The binder covers a largely helical surface on the beta subunit of sulfite reductase, where small and nonpolar side chains lie among charged ones, with a loop at one edge. The target sequence is: MFRHVVLFRVRDDVADPDVSAALASLQAVGECPGILSWDIALSLDTRKGRMIVEDGTFVDRAAFDEWRVSDAHRAVGERMARISDWWVGDWERT

The starting binder is an antibody Fv: VH: QVQLVQSGAEVKKPGASVKVSCKASGYTFTSADINWVRQAPGQGLEWMGEIITVLNIKYYDEKFQGRVTMTRDTSISTAYMELSRLRSDDTAVYYCARGPVSPEDRMEYWGQGTTVTVSS VL: DIQMTQSPSFLSASVGDRVTITCRASQSVRDNLAWYQQKPEKAPKRLIYKASNLDSGVPSRFSGSGSGTEFTLTISSLQPEDFATYYCQQYSFSTSTFGQGTKLEIK

A model of the two together, with the target as the first chain:
């Protein structure tokens, strides 16, 4: 299995309706063959600002690679770039 | 060559609906969103909404919420905008435009415009 | 919605002049702002994206600056073909808004 976790730090000046739109868009991009689980949530810890957690499990590395270059991923990624910075953690689970 | 070709001019009565089509060619239709923008005679540009074509996600300006419906058919690379309960102040040229695909998308493409006239 | 206010609404200038058009947002849009030129009976043409990036094929006399809530479009030496109406557009979030426009007439 391939594990994909992202922490998005939303800019302080982004309004709450746009954070809600971002959560919905991130949920939509996980409706993809080859994804075993997909969780999008606002972090309860706000010490570094508002954080959106993207927690995905892909069936394998090939499924992740295909998803990462998809039109859906590009569309949502471009919108996330308007409102946030992010850090990615990817690893294979034995 | 990227092209957006819109349906022809329409004349409507108040209370009717209009549906404008926008057929895309020269690029992968799902790689970009489609925006709808109108311009009344002698007036400025007015953003109506957009559709994220790959995900079928729609965002509408609040002025049009409840009257506008944006759809698409990916099998024929075509986007649609339908405006209902037309009034005389809906008389305008309606444009579709391909929005940015990435932060580095330096090209934007517009349809030729569709004139919609609403009169008694 | 984010409101976009342009000034001036109307500008008359001579060939060779430097002109500046301003755009103010009701809340921060960071650098998610574009500038458009529209000539009579034509679709708009984007000149600048992300506040300061010149689109391909746009003359270097056009430049954009600003971030957050205040933005400017500058034409460093006005040419006869620059007679047009200019619009700013914010696209920072799930909605987009055009300014009301600035009509530039050449004396």

All structures and effects on binding described here come from computational prediction, and none from experiment. Binder residues carry the prefix H: (heavy chain) or L: (light chain), target residues carry none, and numbering is sequential along each chain. Each design is made from the best so far, called the parent.

The substitution H:L55->K replaces a CDR-H2 leucine that rests against A28 and A72. The binder bearing it is predicted to hold the target far worse than the parent. It cannot be placed reliably on the target, plausibly because two alanines offer a charged lysine nothing in return for the water it must shed.

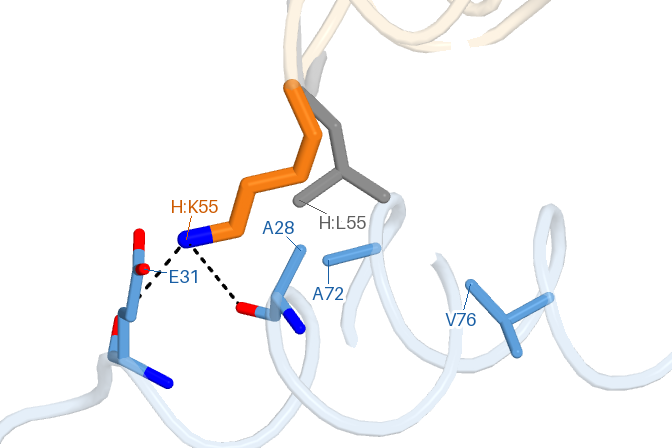
H:L55->K beside A28 and A72, with the old side chain gray, the new one orange and target residues blue. These views use one predicted model apiece and draw its polar contacts as dashes; the text goes by what most predictions agree on, which may be fewer bonds.

In CDR-L3, L:S94->W replaces a serine that hydrogen-bonds to D18. Compared with the parent, it is predicted to reduce affinity. Tryptophan lies against A21, A22 and R79, but this apparently fails to repay the loss of the hydrogen bond and of the contact between H:L55 and A28.

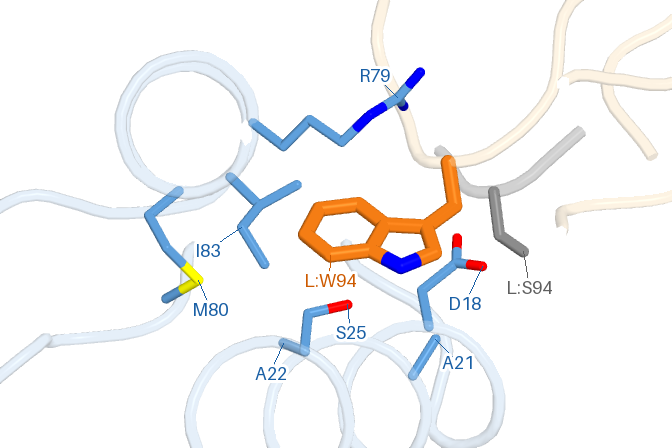
L:S94->W with D18, A21, A22 and R79.

L:S94->G removes the side chain of the same D18 partner. Set against the parent, its computed binding is worse. Glycine only grazes D18, A21 and R79. Since larger and smaller residues both lose ground, the serine hydroxyl is probably what matters.

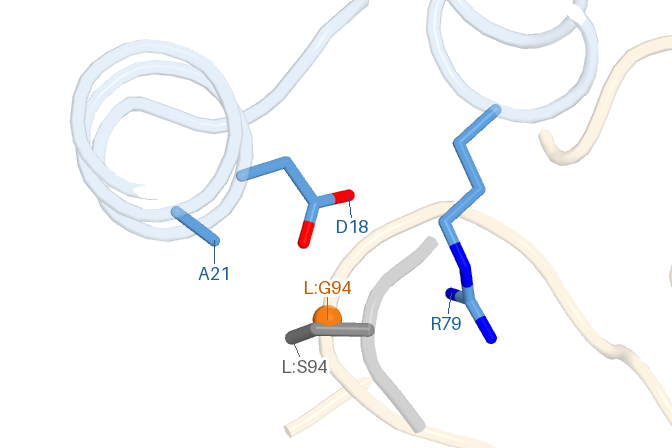
L:S94->G with D18, A21 and R79.

L:S28->Y/L:Y91->D changes a CDR-L1 serine that brushes D13 and a CDR-L3 tyrosine with a backbone hydrogen bond to R82. This design is expected to stick better than the parent, and replaces it. L:Y28 leans on R11 and makes backbone hydrogen bonds to R11 and D13, L:D91 lies against R82, and L:R30 gains a bond to the A81 backbone. Either substitution could be responsible.

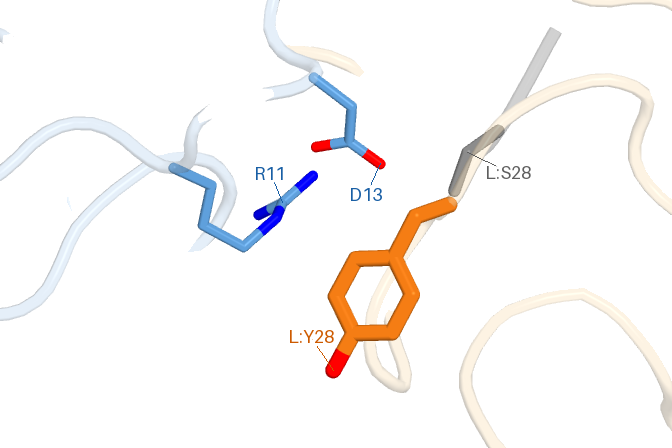
L:S28->Y with R11 and D13.

L:N32->D alters a CDR-L1 asparagine that lies against R82 and hydrogen-bonds to its backbone. It is predicted to leave affinity about the same, and the parent stays. Aspartate keeps the packing without the bond, which suggests that the bond is dispensable. Elsewhere, H:Y59 meets R79, while L:R30 loses both its unfavorable approach to R11 and its bonds to S84 and D85.

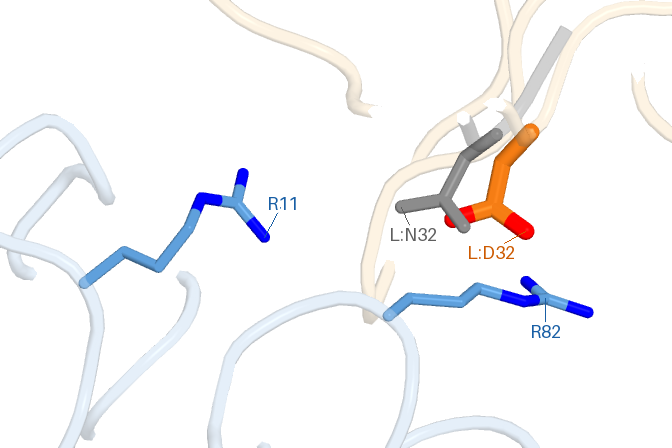
L:N32->D with R11 and R82.

H:D33->R/H:Y59->S/H:S102->F/H:R106->F spans the heavy-chain CDRs. H:D33 forms a salt bridge with R79 and H:Y59 a hydrogen bond with S25, while H:S102 and H:R106 skim R74 and E78, respectively. Modelled binding is far worse than the parent's, and no dependable complex emerges. Confronting R79 with another arginine is a likely cause, though the other substitutions may share the blame.

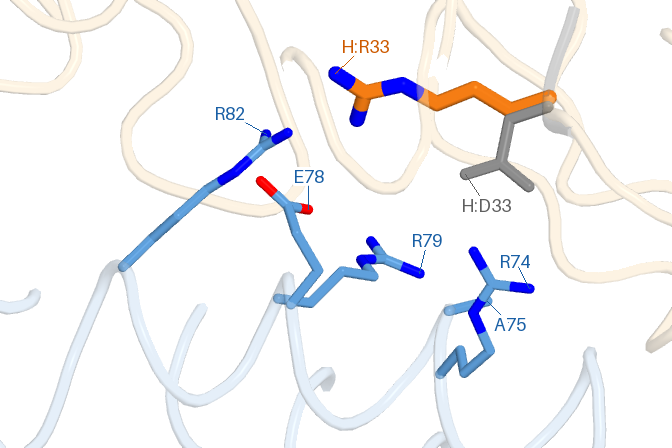
H:D33->R with R74, E78, R79 and R82.

L:R30->S shortens a CDR-L1 arginine that forms a salt bridge with D85 and hydrogen-bonds to the backbone of A81 and S84, but sits close to the like charge of R11. The binder bearing it is predicted to stick better than the parent, and is carried forward. Serine scarcely reaches R11, so relief from repulsion may outweigh the bonds given up.

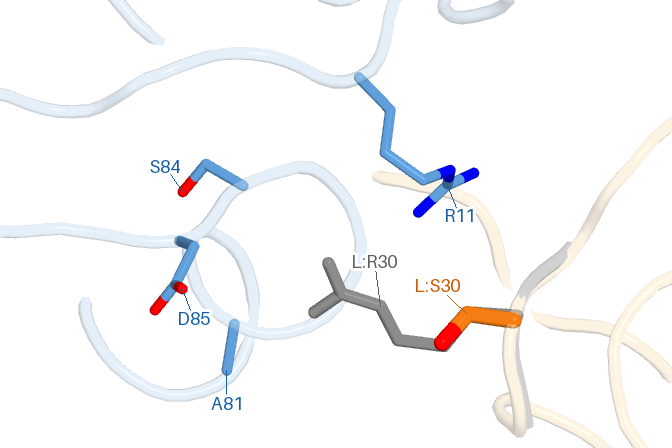
L:R30->S with R11, A81, S84 and D85.

L:V29->T/L:S92->W changes a CDR-L1 valine in faint contact with R11 and a CDR-L3 serine that has a hydrogen bond to D18 and a backbone bond to R82. The pair is predicted to reduce affinity sharply. Threonine grazes D13, while tryptophan keeps the backbone bond and meets V14 and I83. The D18 bond disappears, as does the packing of L:Y28 against R11. Bulk at L:92 is the likelier culprit, but it is not tested alone.

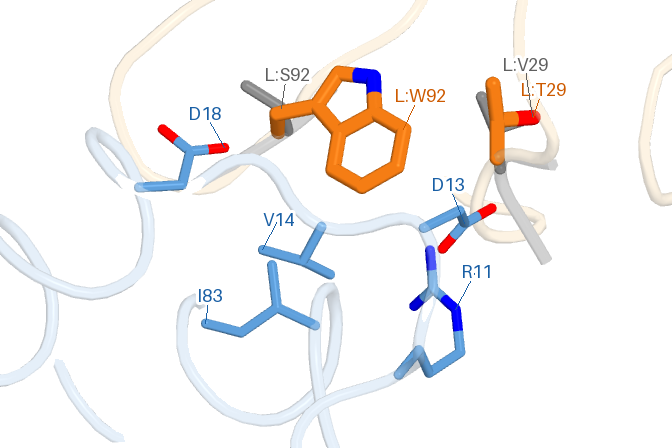
L:V29->T/L:S92->W with R11, D13, V14, D18 and I83.

L:D91->L exchanges the aspartate lying against R82 for a nonpolar residue of similar shape. Its computed binding is better than the parent's, and it becomes the new parent. Leucine also rests on R82 and may suit the hydrocarbon stem of that arginine. The contacts do not fully explain the gain, since H:T30 loses its hydrogen bond to D71 and L:F93 its backbone bonds to D18 and R79.

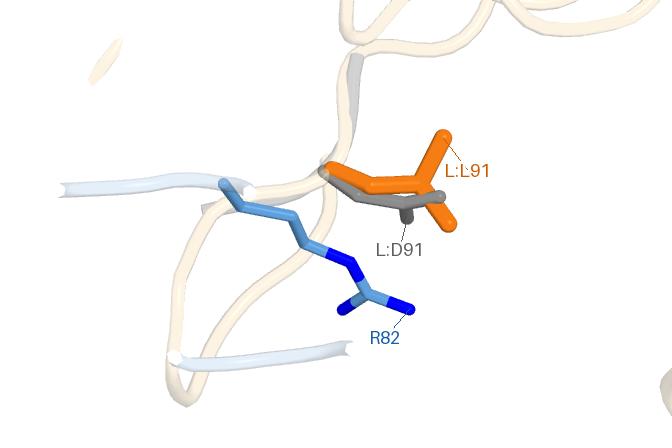
L:D91->L with R82.

L:Y28->F/L:N32->G/L:S92->T/L:F93->Y alters both CDR-L1 and CDR-L3. In the parent, L:Y28 covers R11 and D13, L:N32 holds R82, L:S92 bonds to D18 and R82, and L:F93 nestles among D18, A21, A22, S25, R79, M80 and I83. This binder is expected to stick far worse than the parent. With no trustworthy placement on the target, the loss cannot be traced to one substitution.

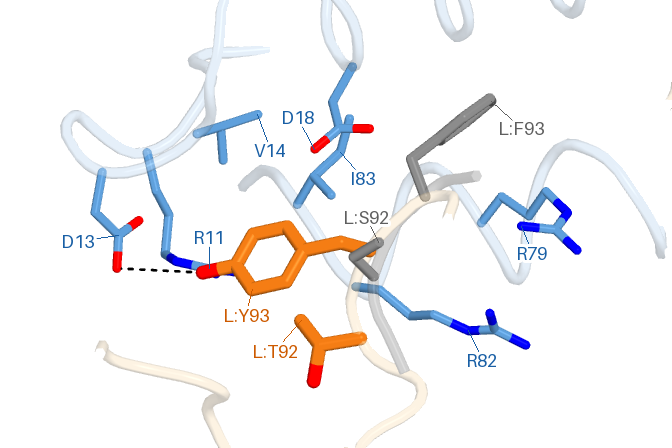
L:S92->T/L:F93->Y with D18, R79, R82 and I83.

L:F93->Y alone adds just a hydroxyl to the ring seated among those helical residues. It is predicted to reduce affinity greatly. Tyrosine lies instead by V14 and hydrogen-bonds to R11 and D13. The wider interface shifts too: H:E50 pairs with R82, H:D33 loses its salt bridge to R79, and H:L55 leaves A28. The pocket probably cannot accommodate the hydroxyl, which could also account for the preceding result.

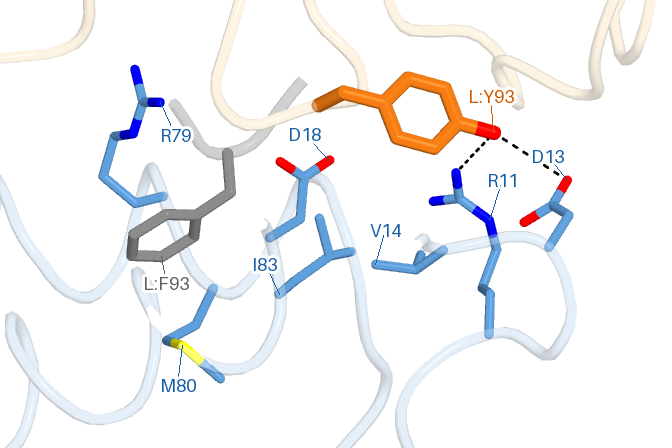
L:F93->Y with R11, D13, V14, M80 and I83.

L:Y28->S restores the original serine where tyrosine covers R11 and D13. Its modelled binding is about equivalent to the parent's, so tyrosine is retained. Serine touches and hydrogen-bonds to D13, L:S30 settles against R11, H:Y59 meets R79, and H:T30 regains D71. The ring seems unnecessary in this background.

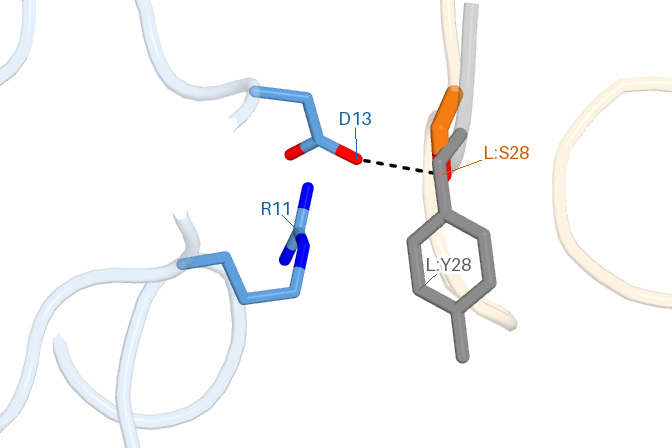
L:Y28->S with R11 and D13.

In CDR-H3, H:V101->T makes a polar residue of a valine that hardly reaches R74. The binder is predicted to stick about as well as the parent, which is kept. Threonine makes a backbone hydrogen bond to R74, apparently worth little.

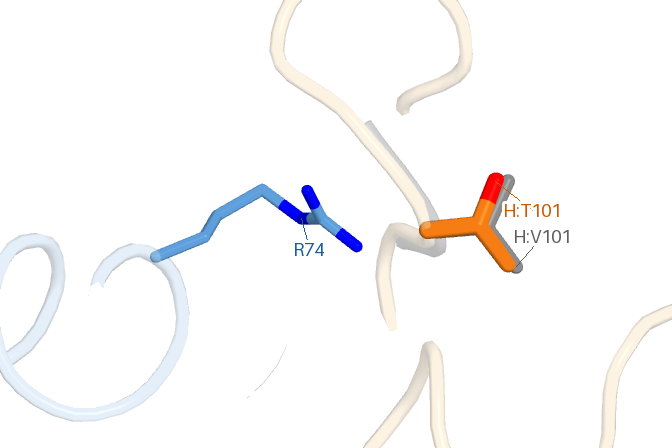
H:V101->T with R74.

L:N32->S shortens the asparagine that both touches R82 and bonds to its backbone. It is predicted to reduce affinity. Serine makes only glancing contact with R82. Aspartate also lacks the bond yet is tolerated, so the cost probably lies in the lost packing.

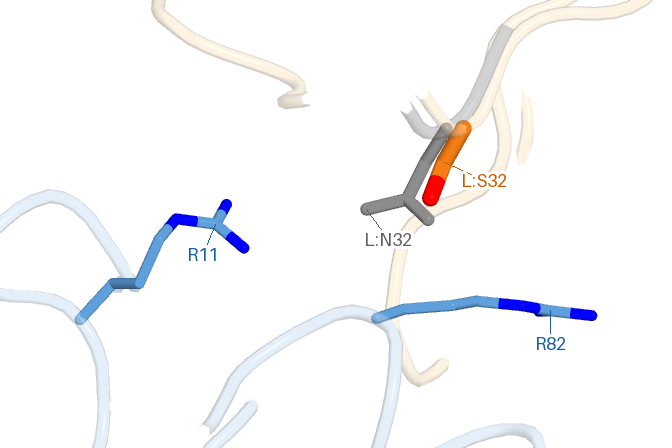
L:N32->S with R11 and R82.

H:I52->L/H:V54->A/H:K58->P/H:V101->T combines CDR-H2 changes with the CDR-H3 threonine. H:I52 lies against R79 and H:V54 against D71 and A72, while H:K58 has no lasting contact and H:V101 skims R74. Computed binding is better than the parent's, and the design is adopted. Each new residue keeps its predecessor's relation to the target, while H:T30 now touches and hydrogen-bonds to D71 and H:I57 leaves S25. As the threonine is neutral alone, the CDR-H2 changes probably contribute, perhaps by reseating the loop, but none can be singled out.

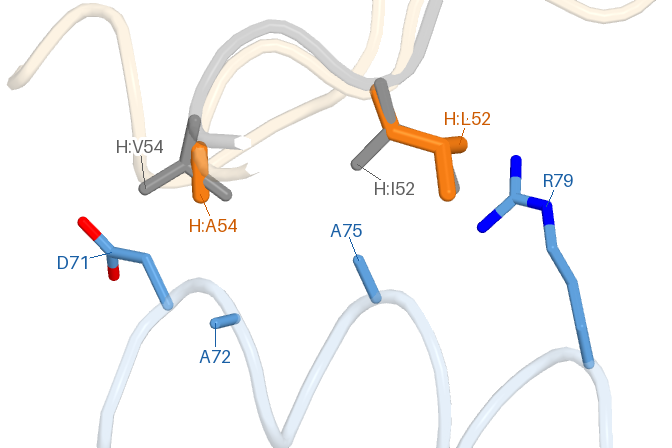
H:I52->L/H:V54->A with D71, A72, A75 and R79.

This design is the best overall, with predicted binding far better than that of the starting Fv. It carries H:I52->L/H:V54->A/H:K58->P/H:V101->T/L:S28->Y/L:R30->S/L:Y91->L, and its sequence is: VH: QVQLVQSGAEVKKPGASVKVSCKASGYTFTSADINWVRQAPGQGLEWMGEILTALNIPYYDEKFQGRVTMTRDTSISTAYMELSRLRSDDTAVYYCARGPTSPEDRMEYWGQGTTVTVSS VL: DIQMTQSPSFLSASVGDRVTITCRASQYVSDNLAWYQQKPEKAPKRLIYKASNLDSGVPSRFSGSGSGTEFTLTISSLQPEDFATYYCQQLSFSTSTFGQGTKLEIK

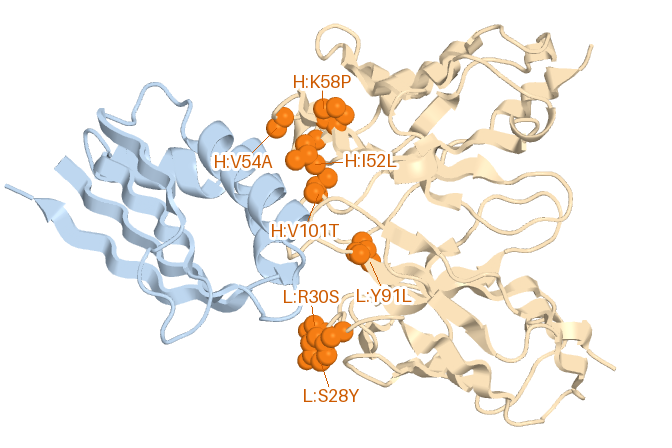
The final complex, with the target pale blue, the binder pale orange and side chains that differ from the start as orange spheres.

The predictions favor a binder with nonpolar anchors and well-placed polar partners around them. Phenylalanine at L:93 fills the pocket by M80 and I83, and leucine at H:55 covers A28 and A72. The acids H:D33 and H:E50 pair with R79, although neither is varied alone. Serine at L:94 supplies a hydroxyl to D18, and serine remains the safest choice at L:92. R82 is best met by leucine at L:91 and a side chain of asparagine's size at L:32, while L:30 does better with serine than with arginine. L:28 and H:101 tolerate the alternatives tried.

The changes to avoid, by the same predictions, are a hydroxyl on the L:93 ring, lysine against the alanine patch, positive charge facing R11 or probably R79, and tryptophan in place of the CDR-L3 serines. A good fit appears to count for more here than additional hydrogen bonds.